# Designing a minibinder for RNA 2',3'-cyclic phosphodiesterase

The target is RNA 2',3'-cyclic phosphodiesterase from Methylophilaceae.

Target sequence: MQIKNSSVARVFFALWPEALARRALHTLTMEYQSRCEARAMGADTLHMTLLFLGEIERACLPRLIQTADKVSAPAFGFILERLSFWQHNRIAYAAPLEKIPALCQLVTALQQELIAAGFWFDNHEFNPHVTLLRRVGHVLESQAITPIMWWVDSFVLVESVMTDRGVHYQILQKWPLSPMIAQC

Starting binder: MIDLDDEEADSELESLFERRAKEKGYSEGEVYLIFDGPNPKLHDKRYEALAEIFEQVKAEFYAR

Modelled complex:
Amino acid sequence: MQIKNSSVARVFFALWPEALARRALHTLTMEYQSRCEARAMGADTLHMTLLFLGEIERACLPRLIQTADKVSAPAFGFILERLSFWQHNRIAYAAPLEKIPALCQLVTALQQELIAAGFWFDNHEFNPHVTLLRRVGHVLESQAITPIMWWVDSFVLVESVMTDRGVHYQILQKWPLSPMIAQC
Amino acid sequence: MIDLDDEEADSELESLFERRAKEKGYSEGEVYLIFDGPNPKLHDKRYEALAEIFEQVKAEFYAR
Repeated sequence: MQIKNSSVARVFFALWPEALARRALHTLTMEYQSRCEARAMGADTLHMTLLFLGEIERACLPRLIQTADKVSAPAFGFILERLSFWQHNRIAYAAPLEKIPALCQLVTALQQELIAAGFWFDNHEFNPHVTLLRRVGHVLESQAITPIMWWVDSFVLVESVMTDRGVHYQILQKWPLSPMIAQC
Repeated sequence: MIDLDDEEADSELESLFERRAKEKGYSEGEVYLIFDGPNPKLHDKRYEALAEIFEQVKAEFYAR
């Protein structure tokens, strides 16, 4: 493990897509980039943020990880069904059409454990999305897409690292979710 | 200015916005919501003010 000189780490919890979902998201990204002027997010940066923490002291990372160790939630699948656009920040994103109970359960469990351990985060409504394009030059109408299947069997803690060449993501820890158990 | 790709430009914009917002007492989470979340200004005057800071920062950044 490399030890960084900075005393703080900028961190968030996320779902990181597995190979099939990542490929489908990247294909969608490139399709829409060809149709508008925009910055395409790289395939290896595609993710759904669960909870943004911002800068925390690196000395607190072990306690943060131990707190997240307590999260227990089932693995689940869901689909991304819409491509949508936010005008104020010019972001095009993929999102589910309906609420996903298992995803909401995971986010709630994570939030509850972090609050109990004394971690601070902004208590804003969870808006599940995957950012695909930034600086989109034209308003895009929300539209249906060919559904993208995403099997979720883990969540991650990620550090965003500022470099001369932009922001890079480093996965600090990964937690498995409980497999579904067939009962007879 | 390093002209390697647009990712570096977005990082510089985010950093400038974050610094300006922090000077006004906004948290990193609030900045993140503006930068990568739904438009809050229809429902919250605090976020309307932050969104205006973002517009100012964008105008300054892209005027270069």

All structures and binding outcomes here come from computation, and none has been measured.

## Helix 2 and its flanking contacts

The first mutant combines E14→P, P38→L and K58→G. Binder E14 forms a salt bridge with target R10, P38 rests against target W86 and N127, and K58 hydrogen-bonds to the target's H88 backbone. Predicted binding is much weaker, with no reliable pose. Proline and glycine may destabilize their helices, while leucine may loosen the loop.

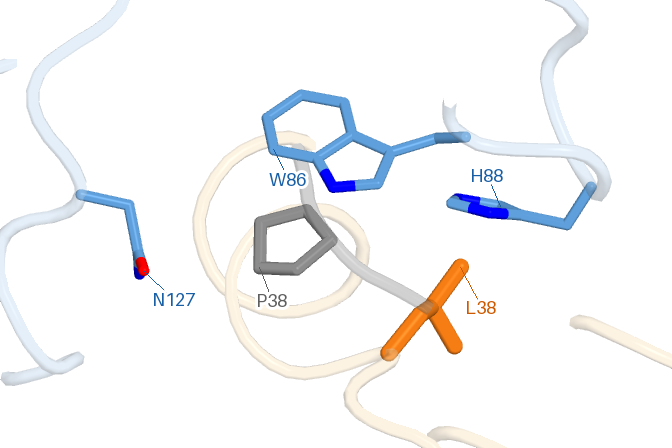
P38→L overlaid on the parent's pose near target W86, H88 and N127, with the old side chain gray, the new one orange and target residues blue. Only one of the repeated predictions is pictured each time, with dashes for its possible hydrogen bonds; the text follows the consensus of the predictions, so the two can differ.

Next come E28→N, L33→E and E55→Y. Binder E28 lies against target G54 and E55, hydrogen-bonding to the latter's backbone despite their like charges. L33 packs against target H124, and the binder's own E55 grazes target H88. The predicted effect is negative. N28 contacts target F52 and G54 without that hydrogen bond, E33 mostly leaves H124, and Y55 finds no steady partner. The lost bond and nonpolar packing are plausible causes.

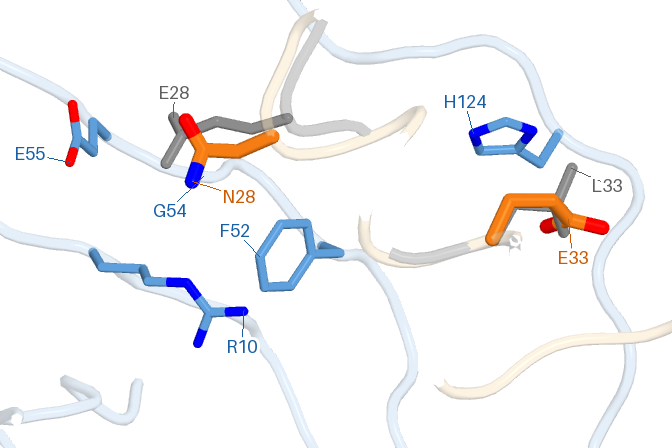
E28→N and L33→E beside target R10, F52, G54, E55 and H124.

D10→Y replaces an acid paired with target R39 and R135, while P38→T alters the proline against target W86. The pair is predicted to diminish binding and yields no dependable pose. Tyrosine cannot form those salt bridges, and threonine lacks proline's rigidity, so either could be responsible.

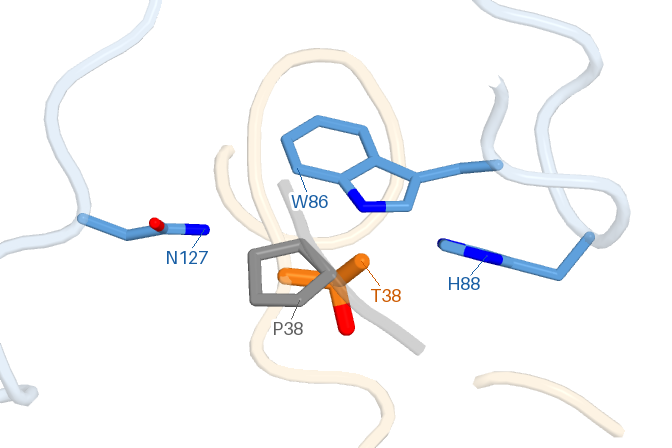
P38→T near target W86, H88 and N127.

I34→V shortens a residue whose backbone bonds to target H88 and N89, and Y47→K replaces a ring that brushes target H124. Predicted binding is about unchanged, so the edits are not kept. V34 retains the backbone bonds, suggesting that a smaller hydrophobe suffices, and K47 makes no lasting contact.

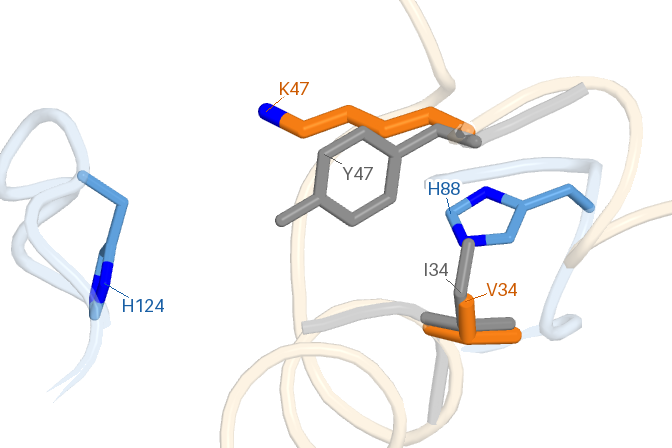
I34→V and Y47→K with target H88 and H124.

Another mutant joins E18→K, E28→K and P38→V. Binder E18 is barely in reach of target R10, E28 bonds to the target's E55 backbone, and P38 meets target W86 and N127. The predicted effect is strongly negative, and the pose is uncertain. Lysines near R10 may be repelled, although the loss of proline again confounds the reading.

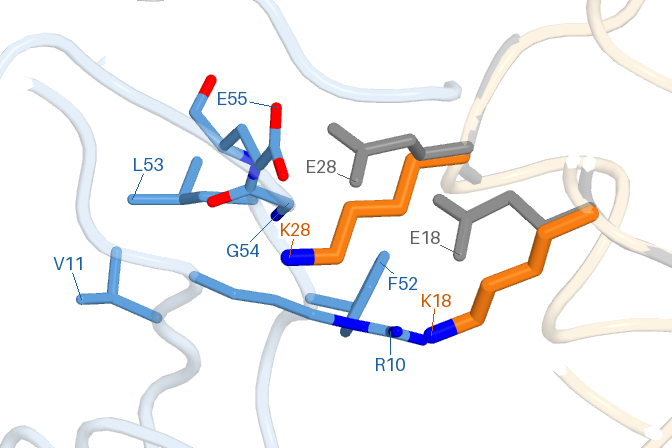
E28→K and E18→K overlaid on the parent's pose near target R10, F52, G54 and E55.

S11→Q enlarges a serine that skims target M162, G166 and V167, while G37→L alters a glycine whose backbone bonds to target H88 and N89. Predicted binding is far weaker, with no convincing placement. The turn after helix 2 may need glycine's small size and backbone freedom, though Q11 could also interfere.

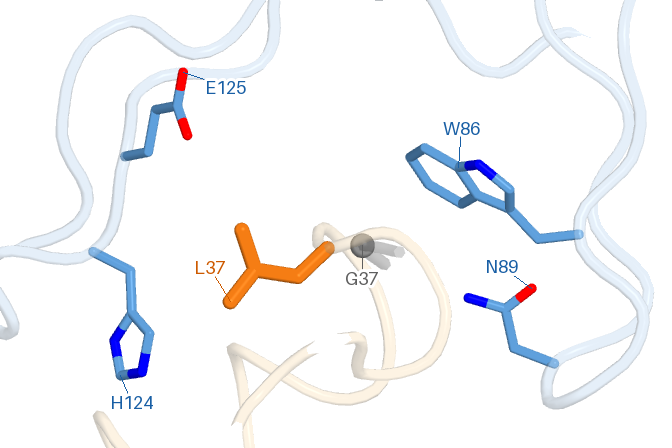
G37→L among target W86, N89, H124 and E125.

S11→V changes the same lightly engaged serine, together with E30→D and F35→V. Binder E30 bonds through its backbone to target D122, close to that residue's like charge. F35 lies against target R134 and makes a backbone bond to target N89. These edits are predicted to boost binding, and the mutant becomes the parent sequence. V11 nestles against M162 and G166, D30 trades its D122 bond for one to target H124, and V35's backbone bonds to R134. Valine plausibly suits the nonpolar M162 patch, but no edit is tested alone.

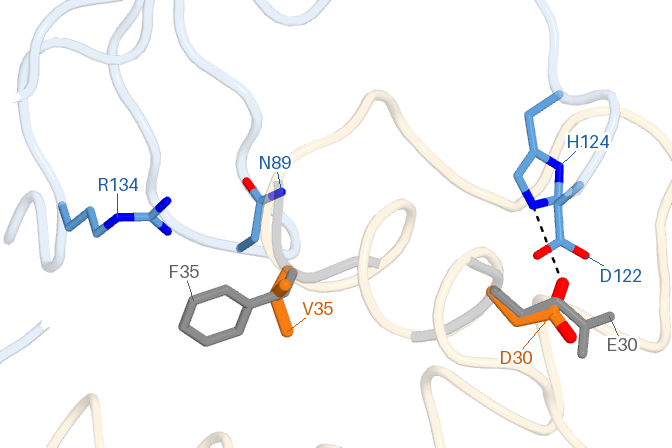
F35→V and E30→D beside target N89, D122, H124 and R134.

## The tip of helix 2

S15→W, D36→T and N39→K follow. Binder S15 has no steady partner, and N39 grazes target W86 and H88. D36 is heavily engaged: it packs on target I91, hydrogen-bonds to target T131, forms a salt bridge with target R134 and bonds through its backbone to target H129. Predicted binding is much weaker. W15 reaches target M162 and K39 stays marginal, but T36 keeps only the H129 bond. Losing the polar side-chain contacts at 36 probably outweighs the new packing.

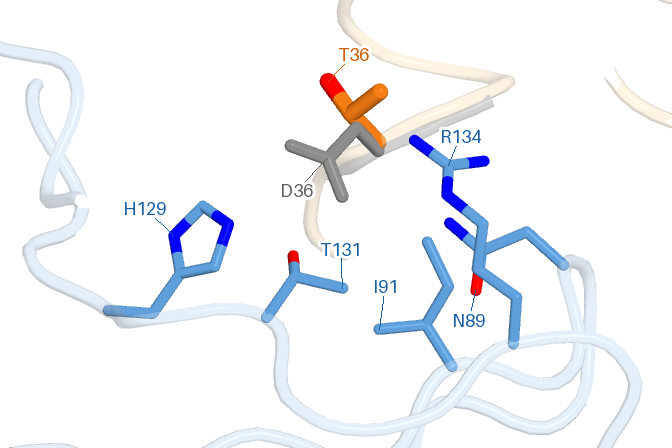
D36→T among target N89, I91, H129, T131 and R134.

D36→I changes that aspartate alongside E18→Y and S27→P. In this parent, E18 forms a salt bridge with target R10, and S27 touches target W120 and hydrogen-bonds to target D122. The predicted effect is large and negative. I36 retains only packing on target I91, while Y18 and P27 barely meet the target. Each edit gives up a polar interaction, and the losses may add up.

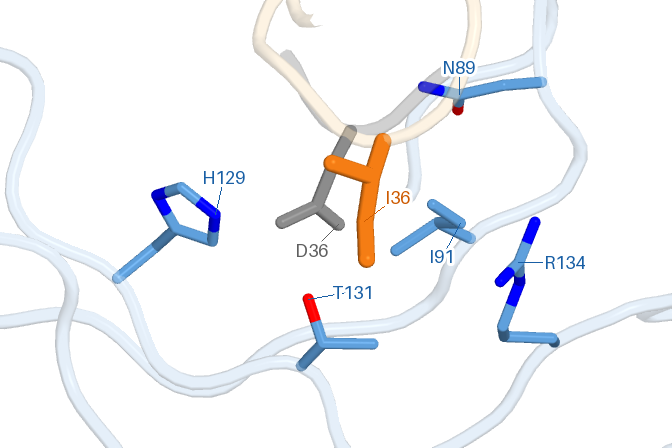
D36→I among target N89, I91, H129, T131 and R134.

D36→N is paired with D6→S, which removes a salt bridge to target R135. Predicted binding is stronger, and both edits enter the parent sequence. N36 keeps the backbone bond to target H129 and hydrogen-bonds to target R134, suggesting that aspartate's shape and polarity matter more than its charge. S6 makes little contact, but binder L4 gains a backbone bond to R135 and E7 a salt bridge with target R39, which may also contribute.

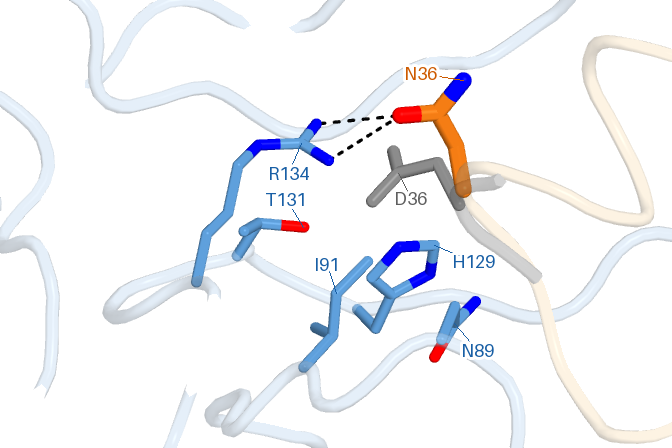
D36→N among target N89, I91, H129, T131 and R134.

## Around target F52 and H88

L4→K, E28→Q and Y32→H are tested together. Binder L4's backbone bonds to target R135, E28 lies on target G54 and E55, and Y32 packs on target T49 and F52 while hydrogen-bonding to T49. The predicted effect is neutral, and the parent stays. Q28 preserves the bond to the E55 backbone and adds one to target R10, H32 holds only F52, and K4 largely leaves R135. Gains and losses may cancel.

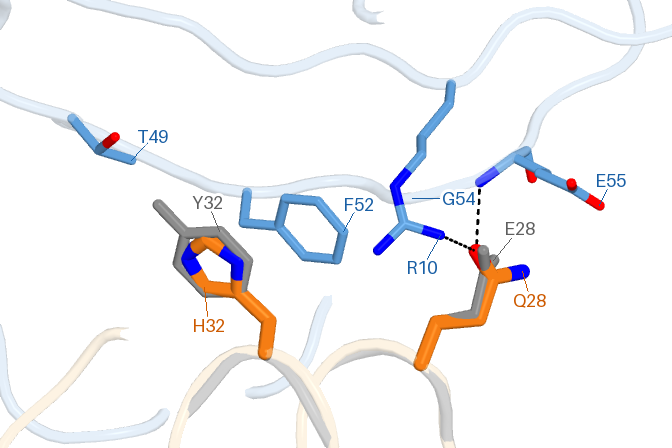
E28→Q and Y32→H near target R10, T49, F52, G54 and E55.

Y32→H returns with F54→Y, which alters a binder ring lying against target H88 and N89. Predicted binding hardly moves, and neither edit is adopted. Y54 packs as phenylalanine did, and H32 again keeps target F52 but loses T49. The T49 hydrogen bond thus appears dispensable.

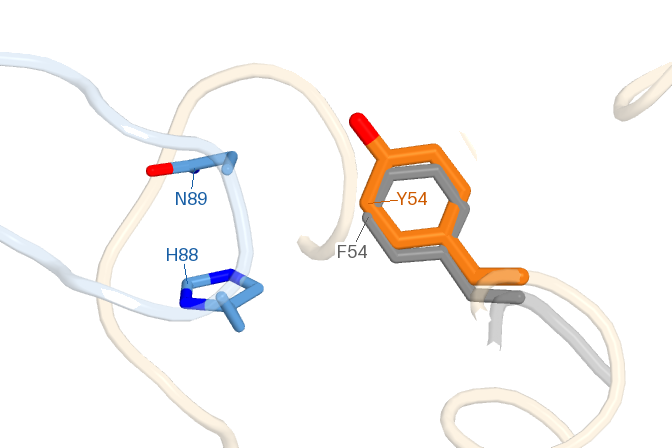
F54→Y beside target H88 and N89.

S6→A, E18→N and E28→I replace, respectively, a serine grazing target R39 and R135, an acid paired with target R10, and the acid bonded to the target's E55 backbone. They are predicted to diminish binding sharply, leaving no trustworthy pose. Isoleucine's side chain cannot hydrogen-bond, and removing both acids may leave R10 poorly complemented.

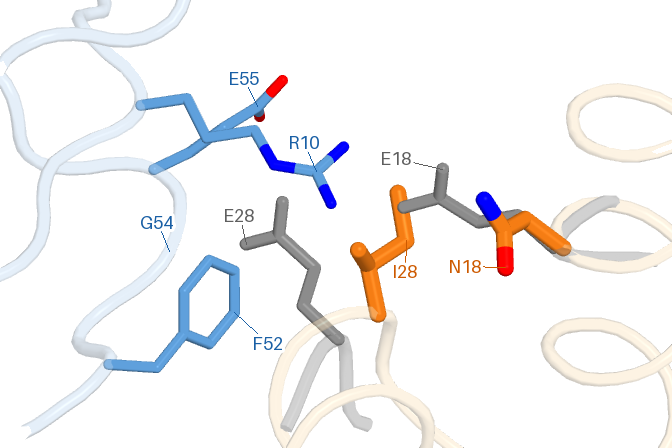
E28→I and E18→N overlaid on the parent's pose near target R10, F52, G54 and E55.

E28→D shortens that glutamate, accompanied by L4→K at the target R135 contact and E55→R, where the binder brushes target H88. Predicted binding is essentially the same, so the parent is retained. D28 still bonds to the target's E55 backbone, K4 barely meets R135, and R55 has no stable partner. A shorter side chain seems acceptable at 28 when that bond survives.

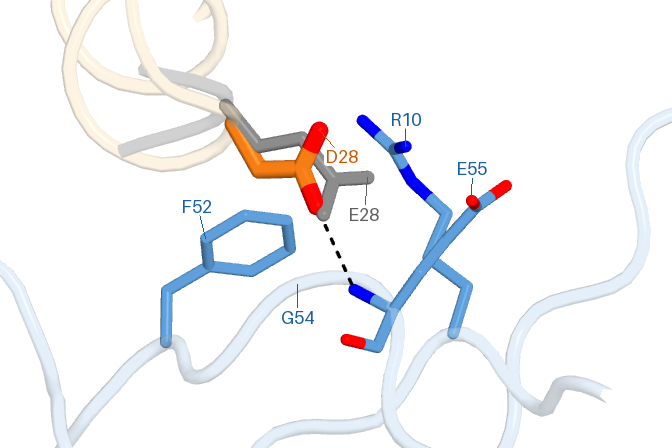
E28→D near target R10, F52, G54 and E55.

The next mutant carries E8→Q, Y47→M and F54→Y. Binder E8 skims target D164, Y47 now packs on and hydrogen-bonds to target H124, and F54 rests on target H88 and N89. The predicted effect is positive, making this the parent sequence. Q8 remains peripheral, M47 keeps only the packing on H124, and Y54 contacts N89. These contacts do not explain the gain, though removing a negative charge near D164 might help.

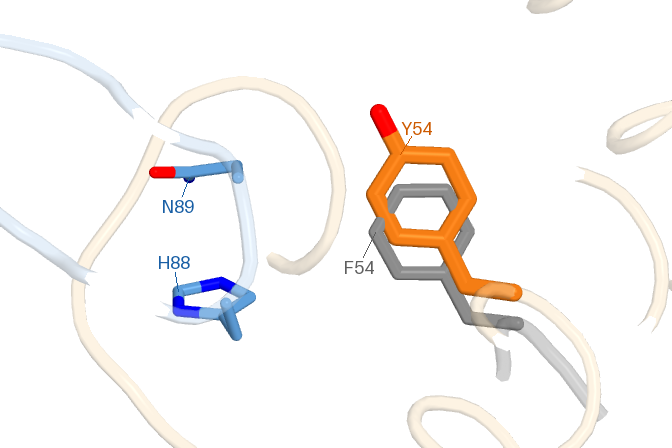
F54→Y with target H88 and N89.

E28→D is then combined with I34→Q. Here E28 also forms a salt bridge with target R10, and I34's backbone bonds to target H88 and N89. Predicted binding is far weaker, and the pose is unresolved. Because D28 was tolerated earlier, suspicion falls on the polar residue at 34, although the parent has since changed.

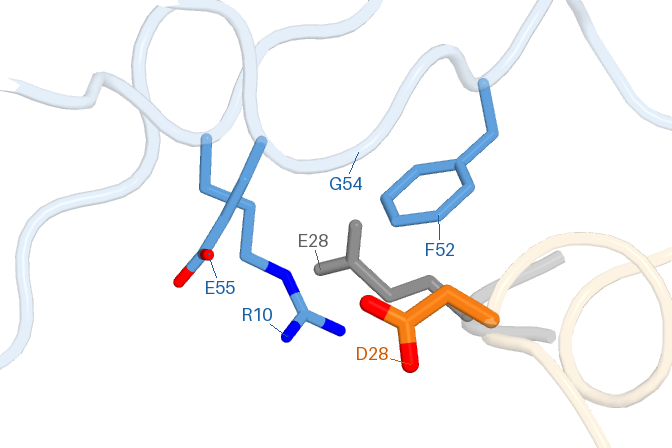
E28→D overlaid on the parent's pose near target R10, F52, G54 and E55.

## Around target R39 and R135

E7→Q neutralizes an acid that pairs with target R39 and bonds to the target's V167 backbone. With it come I34→D, at the backbone contact with target H88 and N89, and N36→F, at the hydrogen bonds to target H129 and R134. The predicted effect is heavily negative, with no credible pose. A lost salt bridge, a charge replacing a hydrophobe and a bulky ring at a polar site could each be responsible.

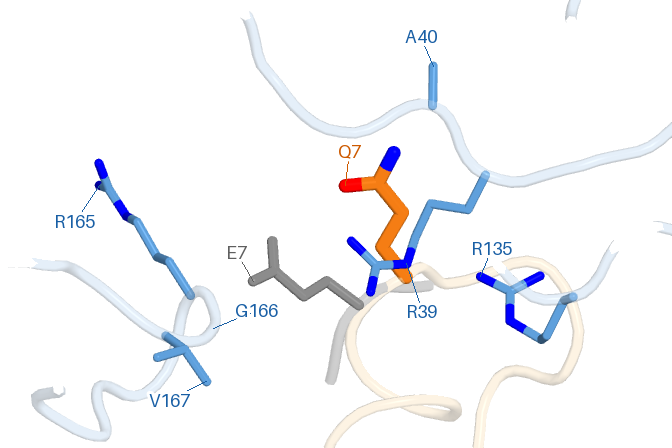
E7→Q overlaid on the parent's pose near target R39, R135, G166 and V167.

D5→N, E18→Q and K58→R alter, in order, salt bridges to target R135 and R10 and a hydrogen bond to the target's H88 backbone. Predicted binding is comparable, and the parent stands. N5 keeps a backbone bond to R135, Q18 disengages, and R58 sits against target R90 despite their like charges. Binder E55 gains a salt bridge with R90, perhaps offsetting the losses.

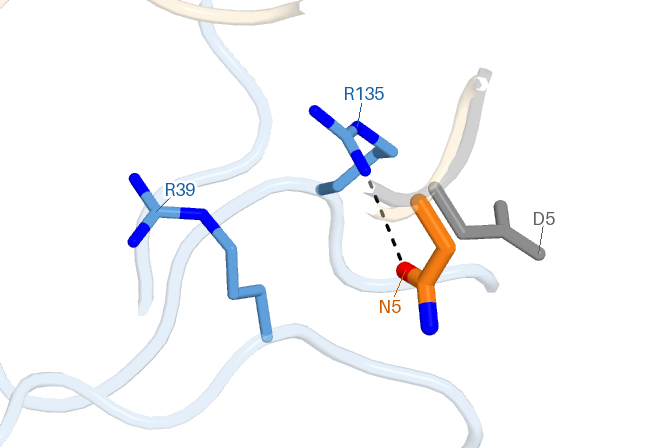
D5→N beside target R39 and R135.

## The interface as a whole

The best design carries D6→S, E8→Q, S11→V, E30→D, F35→V, D36→N, Y47→M and F54→Y. Its predicted binding is much stronger than the starting binder's, and its modelled interface is confident.

Final binder: MIDLDSEQADVELESLFERRAKEKGYSEGDVYLIVNGPNPKLHDKRMEALAEIYEQVKAEFYAR

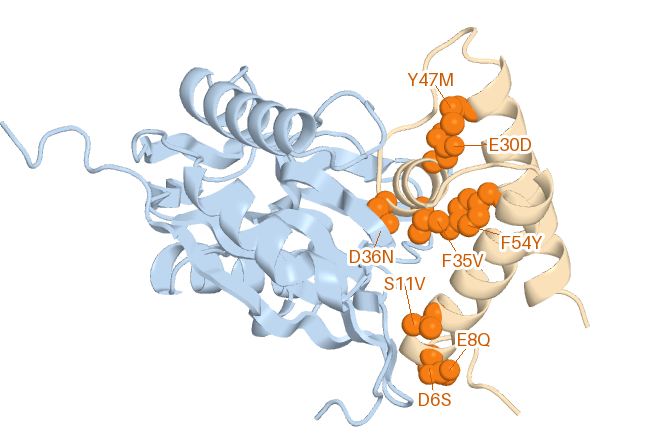
The final complex, with the target pale blue, the binder pale orange and side chains that differ from the start as orange spheres.

The predictions favor a binder whose helix 2 and following turn hydrogen-bond to target H88, N89, H129 and R134. That means isoleucine or valine at 34, asparagine or aspartate at 36, glycine at 37 and proline at 38. Position 28 suits glutamate, glutamine or aspartate bonded to the target's E55 backbone, and 32 accepts tyrosine or histidine against target F52.

They also favor keeping acids at 7, 10 and 14 facing target R39, R135 and R10, while those at 5, 6 and 18 appear more negotiable. The best design places nonpolar side chains at 11 against target M162 and at 33 and 47 against target H124.

Since every mutant bundles several edits, the cautions are inferences. The predictions argue against polar residues at 34, branched or bulky ones at 36, lysine or isoleucine at 28, and any replacement of the G37–P38 turn.